The binder covered a mostly helical surface of an Hpt domain-containing protein from Nocardioides, where leucines, an isoleucine and small residues lay among charged side chains.

The target sequence: MEAVDRAVLERLADELGDHEAVVEIVRGYLDLLPSRLDELDIDPATETGDEATRPRRLAAHTLKSGAMLLGASALAGAAEQVEHGGGSVEAVRVEARSAARDWRRWLANALARNPRHQ

The starting design, a 71-residue minibinder: SSLYDYFYFFLKTLEDLVSEHNNRRALALVDFYSNYIEDIFRKNDPDDPRVLRKVQDIIDFLIRILERLLD

The predicted pose of the binder on its target:
């Protein structure tokens, strides 16, 4: 089973009228991904309540929204669980690795089809 | 004010304008790129001309794709 639904990427490309724009969006998301995953591991402050978990929730929210946009529904689901105070950061990391592999494969195929736009 | 303040104001204004269109994907892109730009400024010298050019290139790209989504 693929971690990234390529039909979602192709529909975005069709709507934008520009396949290279989706390539740039995917590259940007991959660039940001390690930082967002590291933010999920930020140790909560010793304070209790919503402020202690806010940085993790914000990172999870960003991961979720980008994953939904770019066709990674399993990653989006894992991030949503962490955003709402459940789930596991390890589950997000697993899905992020799988999605990243599929996004990189999609990028390689997109560049092979149009090498002039590297 | 610093150039960081100008980019922050611009991105907030852009978010407000995009919100009026009720386009979920456009809002996701503004949210994503606003976060990306904030991360760039957090990790780099905000007065470095190379950092500022990279941020401007991202904003130019964002404007271009938003025009296509909201057309």
């Amino acid at each position: 089973m693929e971690a990234v639904d390529r039909a979602v990427l192709e529909r975005l490309a069709d709507e934008l009228g520009d396949h290279e724009a989706v390539v740039e969006i995917v590259r940007g998301y991959l660039d940001l991904l390690p930082s967002r995953l590291d933010e999920l591991d930020i140790d909560p402050a010793t304070e209790t309540g919503d402020e202690a978990t806010r940085p993790r929730r914000l990172a999870a929210h960003t991961l979720k929204s980008g994953a939904m946009l770019l066709g990674a529904s399993a990653l989006a689901g894992a991030a949503e669980q962490v955003e709402h105070g459940g789930g596991s950061v390890e589950a997000v990391r697993v899905e992020a690795r799988s999605a990243a592999r599929d996004w990189r494969r999609w990028l390689a195929n997109a560049l092979a089809r149009n090498p002039r736009h590297q | 004010s610093s150039l960081y303040d100008y980019f922050y104001f611009f991105l907030k204004t852009l978010e407000d304008l995009v919100s009026e269109h009720n386009n979920r994907r456009a809002l996701a892109l503004v949210d994503f790129y606003s976060n990306y730009i904030e991360d760039i400024f957090r990790k780099n010298d905000p007065d470095d001309p190379r950092v500022l050019r990279k941020v401007q290139d991202i904003i130019d790209f964002l404007i271009r794709i938003l025009e296509r989504l909201l057309d």

The binder met this surface with its second and third helices. Every structure here, and every gain, loss or tie in binding, was estimated by computation rather than measured.

Round 1 put lysine in place of both Phe61, which lay against the target's Ala21, Glu24 and Ile25, and Arg68, which rested on its Leu16. Modelled in complex, the variant was seemingly a far weaker binder. Lys68 stayed on Leu16 and hydrogen-bonded to its backbone, while Lys61 made only a salt bridge to Glu24. That charge pair probably could not replace the ring's nonpolar packing.

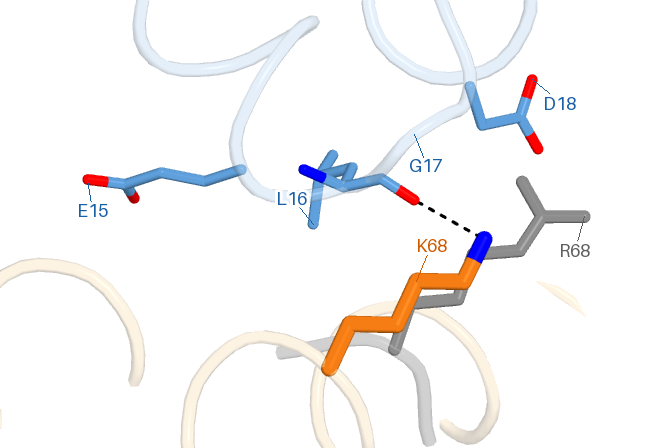
Lysine in place of Arg68 near the target's Glu15, Leu16 and Asp18, with the old side chain gray, the new one orange and target residues blue. In every panel, a dashed line is a polar contact in that particular model; the text counts only contacts that most of the models share.

Round 2 tried leucine in place of Arg25 and arginine in place of Tyr36. Arg25 had paired with the target's Glu15 and touched its Leu69; Tyr36 had covered the target's Gly28 and Leu32 and hydrogen-bonded to its Asp31. When these swaps entered the running best, predicted binding declined steeply. No reliable pose emerged, so either loss could have been responsible.

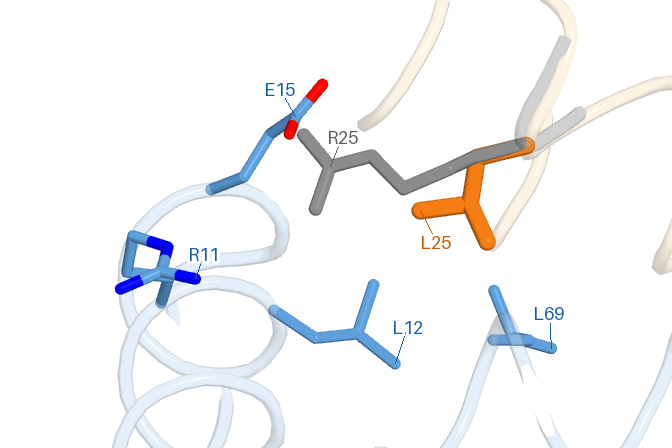
Leucine in place of Arg25, overlaid on the earlier pose, near the target's Leu12, Glu15 and Leu69.

Round 3 placed tyrosine at Phe61, over the target's Ala21, Glu24 and Ile25, and glutamate at Arg68, beside its Leu16. The computed effect was strongly unfavorable, and the binder's placement was uncertain. Tyrosine adds only a hydroxyl to phenylalanine, but burying one without a partner can be costly.

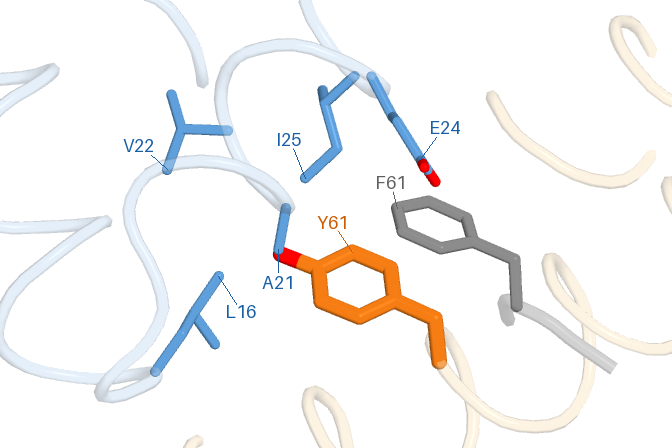
Tyrosine in place of Phe61, near the target's Ala21, Glu24 and Ile25.

Round 4 brought valine in place of Tyr36, the ring over the target's Gly28 and Leu32, and lysine in place of the binder's Leu69, which touched the target's Glu15 and Leu16. By prediction, this binder might well bind far less avidly. The pose shifted, Val36 only grazed Leu32, and Lys69 left Leu16, lying along Glu15 and hydrogen-bonding to its backbone. Thinner nonpolar coverage at both sites was a likely cause.

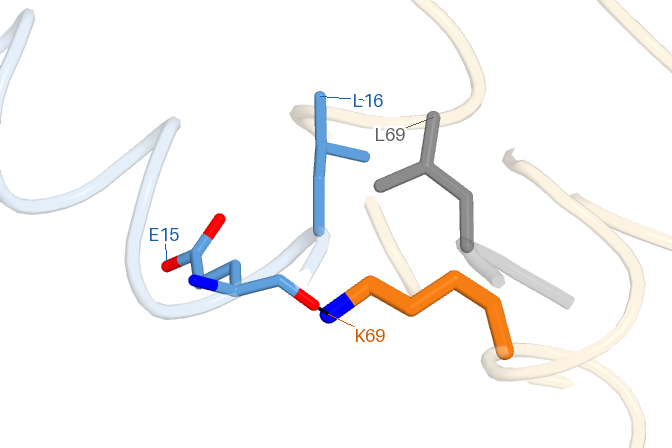
Lysine in place of the binder's Leu69, near the target's Glu15 and Leu16.

Round 5 used aspartate in place of Asn35, which hydrogen-bonded to the target's Arg36, and glutamate in place of Arg68, on its Leu16. All told, the variant was predicted to bind more strongly, and it became the running best. Asp35 formed a salt bridge with Arg36 and also touched the target's Thr62, while Glu68 kept the Leu16 contact. The new charge pair plausibly helped. Glu68's presence here also cast suspicion on Tyr61 in round 3.

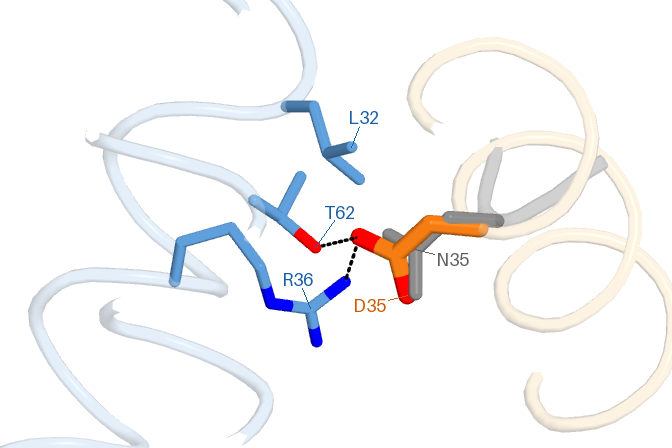
Aspartate in place of Asn35, near the target's Leu32, Arg36 and Thr62.

Round 6 put glutamine in place of both Ala28, which touched the target's Ser65, and Arg42, which sat near its like-charged Arg36. The pair was modelled as affinity-enhancing and was carried forward. Gln28 remained on Ser65, and Gln42 made no lasting contact. The binder's Asp35 and Asp39 engaged Arg36 more fully and its Phe32 reached the target's Thr62, though its Lys43 lost a hydrogen bond to the target's Ser35. Relief of charge repulsion may have driven the gain.

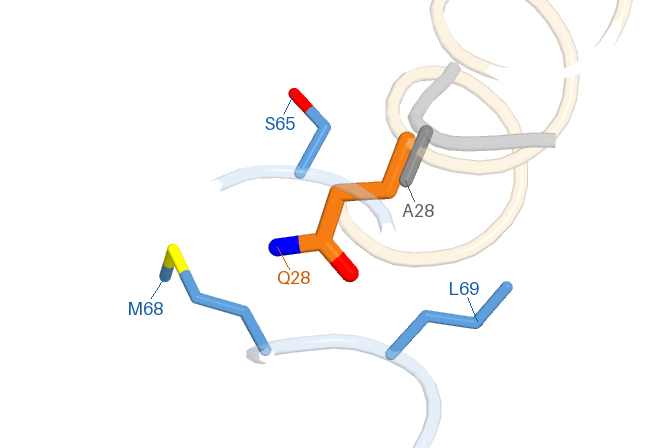
Glutamine in place of Ala28, near the target's Ser65, Met68 and Leu69.

Round 7 tried arginine in place of Tyr4, which had no stable target contact, and tyrosine in place of Ile65, which had started out against the target's Leu16 and Ile25. The modelled variant appeared a much weaker binder, with no dependable pose. A bulky ring may have crowded that nonpolar site, though the first-helix swap could have disturbed the fold.

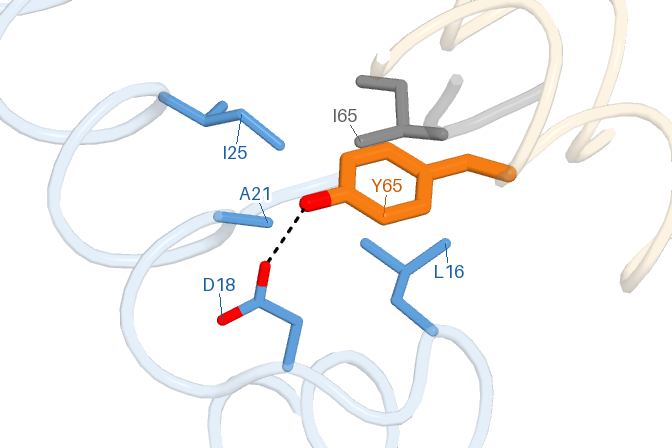
Tyrosine in place of Ile65, near the target's Leu16, Ala21 and Ile25.

Round 8 combined methionine in place of Leu11, away from the interface, with lysine in place of Phe61, on the target's Ala21, Glu24 and Ile25. With these introduced, predicted binding fell sharply, and the pose was unresolved. Lys61 had now fared badly with different partners, suggesting that the site suited a charged chain poorly.

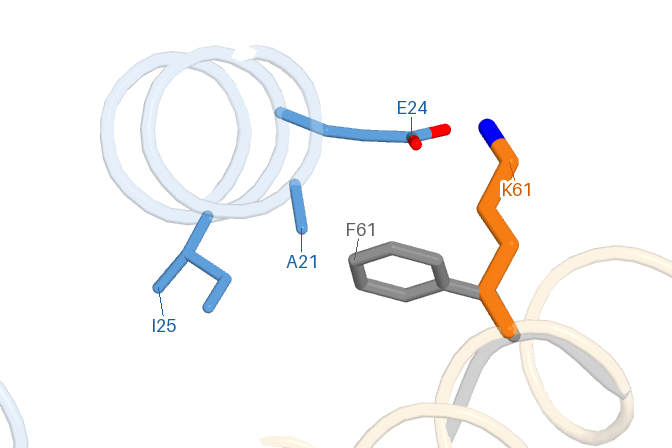
Lysine in place of Phe61, overlaid on the earlier pose, near the target's Ala21, Glu24 and Ile25.

Round 9 put glutamate in place of the binder's Asp31, which touched and hydrogen-bonded to the target's His61, and alanine in place of Glu68, on its Leu16. The predicted effect was unfavorable. Ala68 still touched Leu16, and Glu31 hydrogen-bonded to His61 and the target's Ser65 but no longer nestled against the histidine. The binder's Gln28, Phe32 and Asp35 also shed contacts, so the longer acid may have unsettled its neighbours.

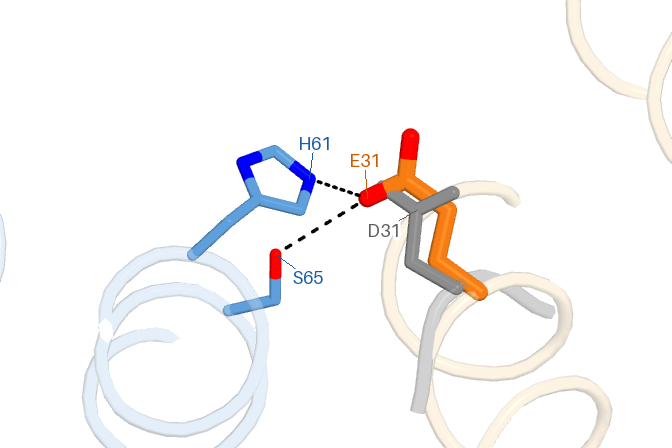
Glutamate in place of the binder's Asp31, near the target's His61 and Ser65.

Round 10 brought glutamate in place of Arg25, which paired with the target's Glu15 and touched its Leu69, and lysine in place of Ile58, which had no regular target contact. The model suggested this binder might well bind more avidly, and it became the running best. Lys58 formed a salt bridge with the target's Glu24, while Glu25 stayed on Leu69 but faced Glu15's like charge. The binder's Gln28 moved onto the target's Met68 and Leu69, and its Phe32 traded the target's Leu32 and Thr62 for Ile25. The new bridge and repacking presumably outweighed the repulsion.

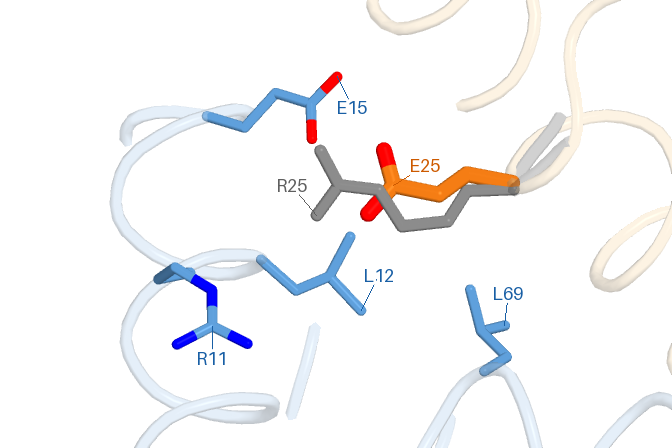
Glutamate in place of Arg25, near the target's Arg11, Glu15 and Leu69.

Round 11 tried isoleucine in place of Glu25, beside the target's Glu15 and Leu69, and lysine in place of Arg64, which paired with its Asp18. Overall, the variant was computed to bind far more weakly. The new isoleucine kept the Leu69 contact and Lys64 kept the salt bridge, so neither explained the drop directly. The binder's Gln28 did lose the target's Met68 and Leu69, and Phe32 slipped off the target's Ile25, which may have mattered more.

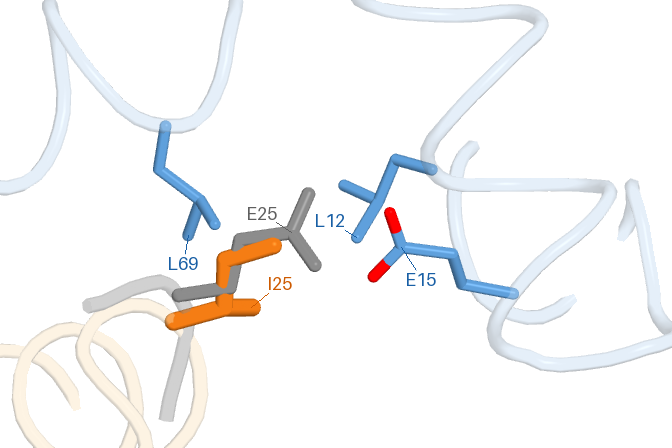
Isoleucine in place of Glu25, near the target's Leu12, Glu15 and Leu69.

Round 12 used arginine in place of Tyr33, which hydrogen-bonded to the target's Glu24, and methionine in place of Phe61, on its Ala21, Glu24 and Ile25. The prediction marked the pair as strongly affinity-reducing, and gave no trustworthy pose. Flexible methionine may have been a poor substitute for a flat ring, though losing Tyr33 could also have contributed.

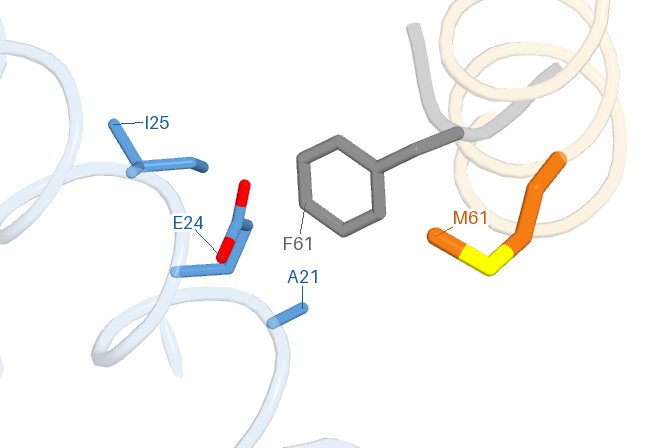
Methionine in place of Phe61, overlaid on the earlier pose, near the target's Ala21, Glu24 and Ile25.

Round 13 put leucine in place of Glu25, by the target's Glu15 and Leu69, and alanine in place of Gln28, on its Met68 and Leu69. In the modelled complex, this seemed a far weaker binder. Leu25 touched the target's Leu12 and Leu69, but Ala28 merely brushed its Ser65, and the binder's Phe32 lost the target's Ile25 and Gly66. The added nonpolar contact apparently could not offset looser packing nearby.

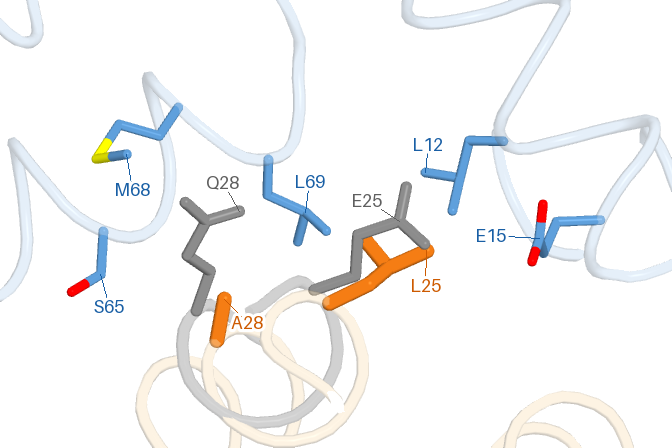
Leucine in place of Glu25 and alanine in place of Gln28, near the target's Leu12, Ser65, Met68 and Leu69.

Round 14 placed lysine at Gln28, against the target's Met68 and Leu69, and alanine at Phe61, against its Ala21, Glu24 and Ile25. When these entered the running best, expected binding dropped steeply, and no convincing pose was found. Alanine probably left the ring's site unfilled, while lysine brought a charge to nonpolar neighbours.

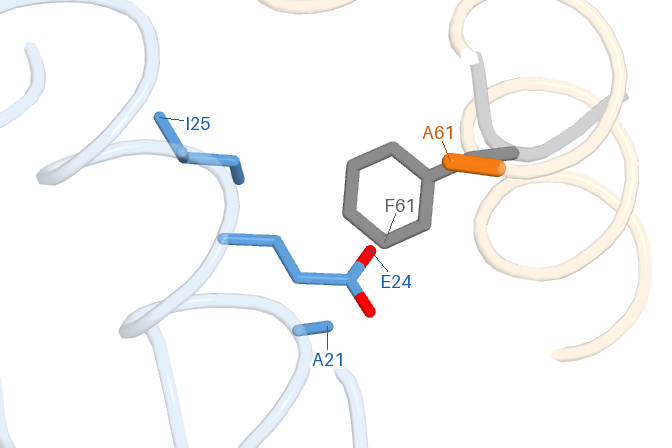
Alanine in place of Phe61, near the target's Ala21, Glu24 and Ile25.

Round 15 tried asparagine in place of Glu25, near the target's Glu15 and Leu69, and leucine in place of Tyr33, the hydrogen-bond partner of its Glu24. The computed effect was heavily unfavorable. Asn25 hydrogen-bonded to Glu15 and stayed on Leu69, but Leu33 made no sustained contact. Since the contacts at position 25 looked sound, losing the tyrosine was the likelier cause.

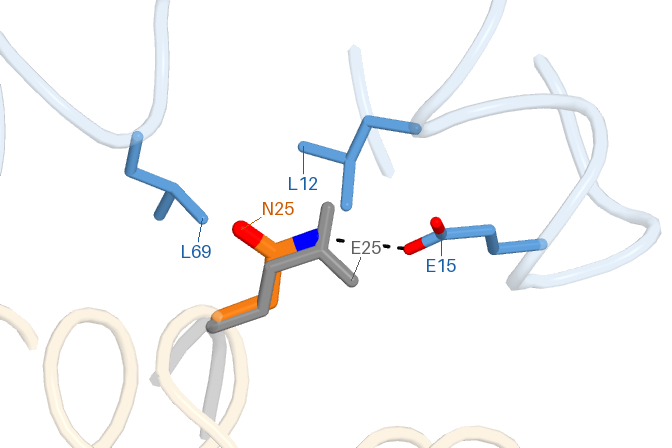
Asparagine in place of Glu25, near the target's Leu12, Glu15 and Leu69.

Round 16 brought arginine in place of Phe32, which sat among the target's Ile25, Tyr29, Gly66 and Leu69. It also put glutamine in place of Asp39, which touched the target's Leu32, hydrogen-bonded to its Ser35 and paired with its Arg36. As modelled, the binder might well bind much less avidly, and its pose was doubtful. Putting a charge into a nonpolar hollow and removing a salt bridge could each have hurt.

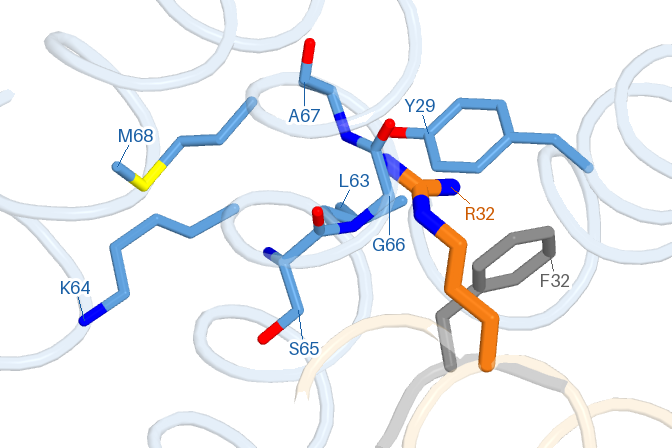
Arginine in place of Phe32, overlaid on the earlier pose, near the target's Tyr29, Ser65 and Gly66.

Round 17 used lysine in place of Glu25, beside the target's Glu15 and Leu69, and proline in place of Glu68, on its Leu16. On balance, the variant was predicted to bind about the same, and the running best stood. Lys25 formed a salt bridge with Glu15, and Pro68 still touched Leu16. However, the binder's Gln28 left the target's Met68, and its Phe32 traded the target's Ile25 and Gly66 for Leu32 and Thr62. Gains and losses may have cancelled, with helix-breaking proline perhaps tolerated so near the chain's end.

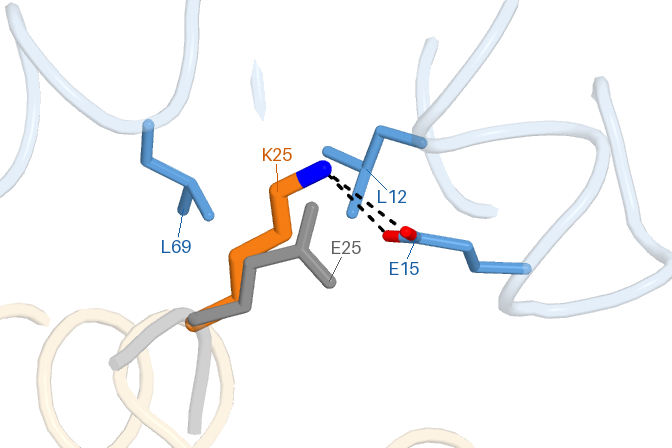
Lysine in place of Glu25, near the target's Leu12, Glu15 and Leu69.

Round 18 put isoleucine in place of Asp39, by the target's Leu32, Ser35 and Arg36, and tyrosine in place of Phe61, on its Ala21, Glu24 and Ile25. The pair was computed to be severely affinity-reducing, with no credible pose. Isoleucine could not replace the acid's polar bonds, and the extra hydroxyl was again a suspect.

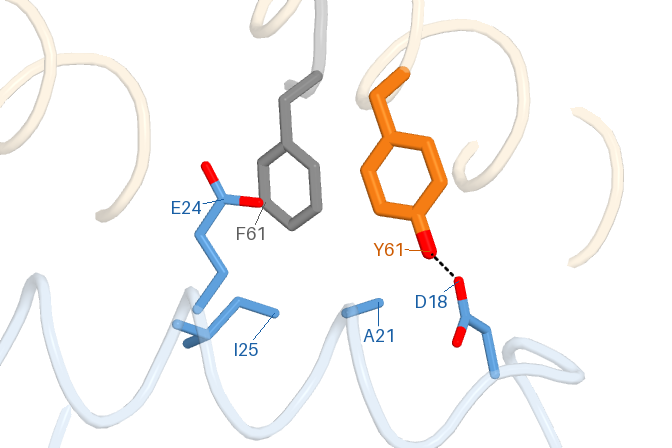
Tyrosine in place of Phe61, near the target's Ala21, Glu24 and Ile25.

The overall best came from round 10 and carried Glu25, Gln28, Asp35, Gln42, Lys58 and Glu68. It had a confidently modelled interface and was predicted to bind far better than the start.

Its sequence: SSLYDYFYFFLKTLEDLVSEHNNREALQLVDFYSDYIEDIFQKNDPDDPRVLRKVQDKIDFLIRILEELLD

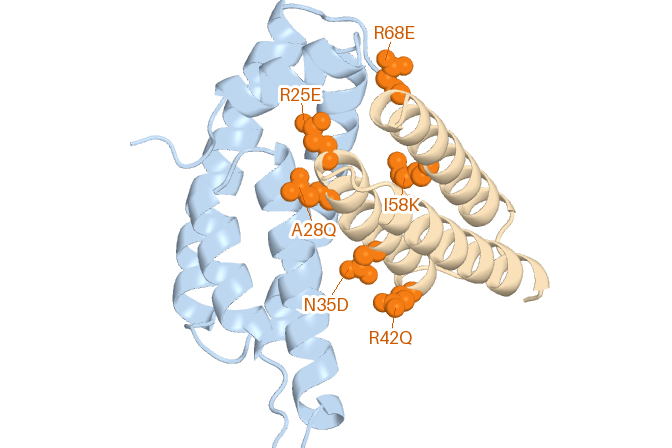
The final complex, with the target pale blue, the binder pale orange and side chains that differ from the start as orange spheres.

Because swaps came in pairs, each position's role remained an inference, but the predictions favored an aromatic and nonpolar centre. The binder's Phe61 covered the target's Ala21, Glu24 and Ile25, and every variant replacing it fared far worse. Phe32 lay by the target's Tyr29 and Gly66, and Tyr36 over its Gly28 and Leu32. The binder's Leu29, Ile65 and Leu69 added aliphatic packing around the target's Ile25, Leu69 and Leu16.

Around that centre, the predictions favored polar partners: aspartates at binder positions 35 and 39 for the target's Arg36, a short acid at 31 for its His61, Tyr33 and Lys58 for its Glu24, and Arg64 for its Asp18. Glutamine suited position 28, beside the target's Met68 and Leu69. Position 68 reached the target's Leu16 with varied side chains, and position 25 accepted either charge, whereas uncharged residues there appeared only in much poorer designs.

The predictions argued against shrinking or charging the central rings, enlarging Ile65, and placing a positive charge near the target's Arg36. They favored new salt bridges at the rim only when the central packing was preserved.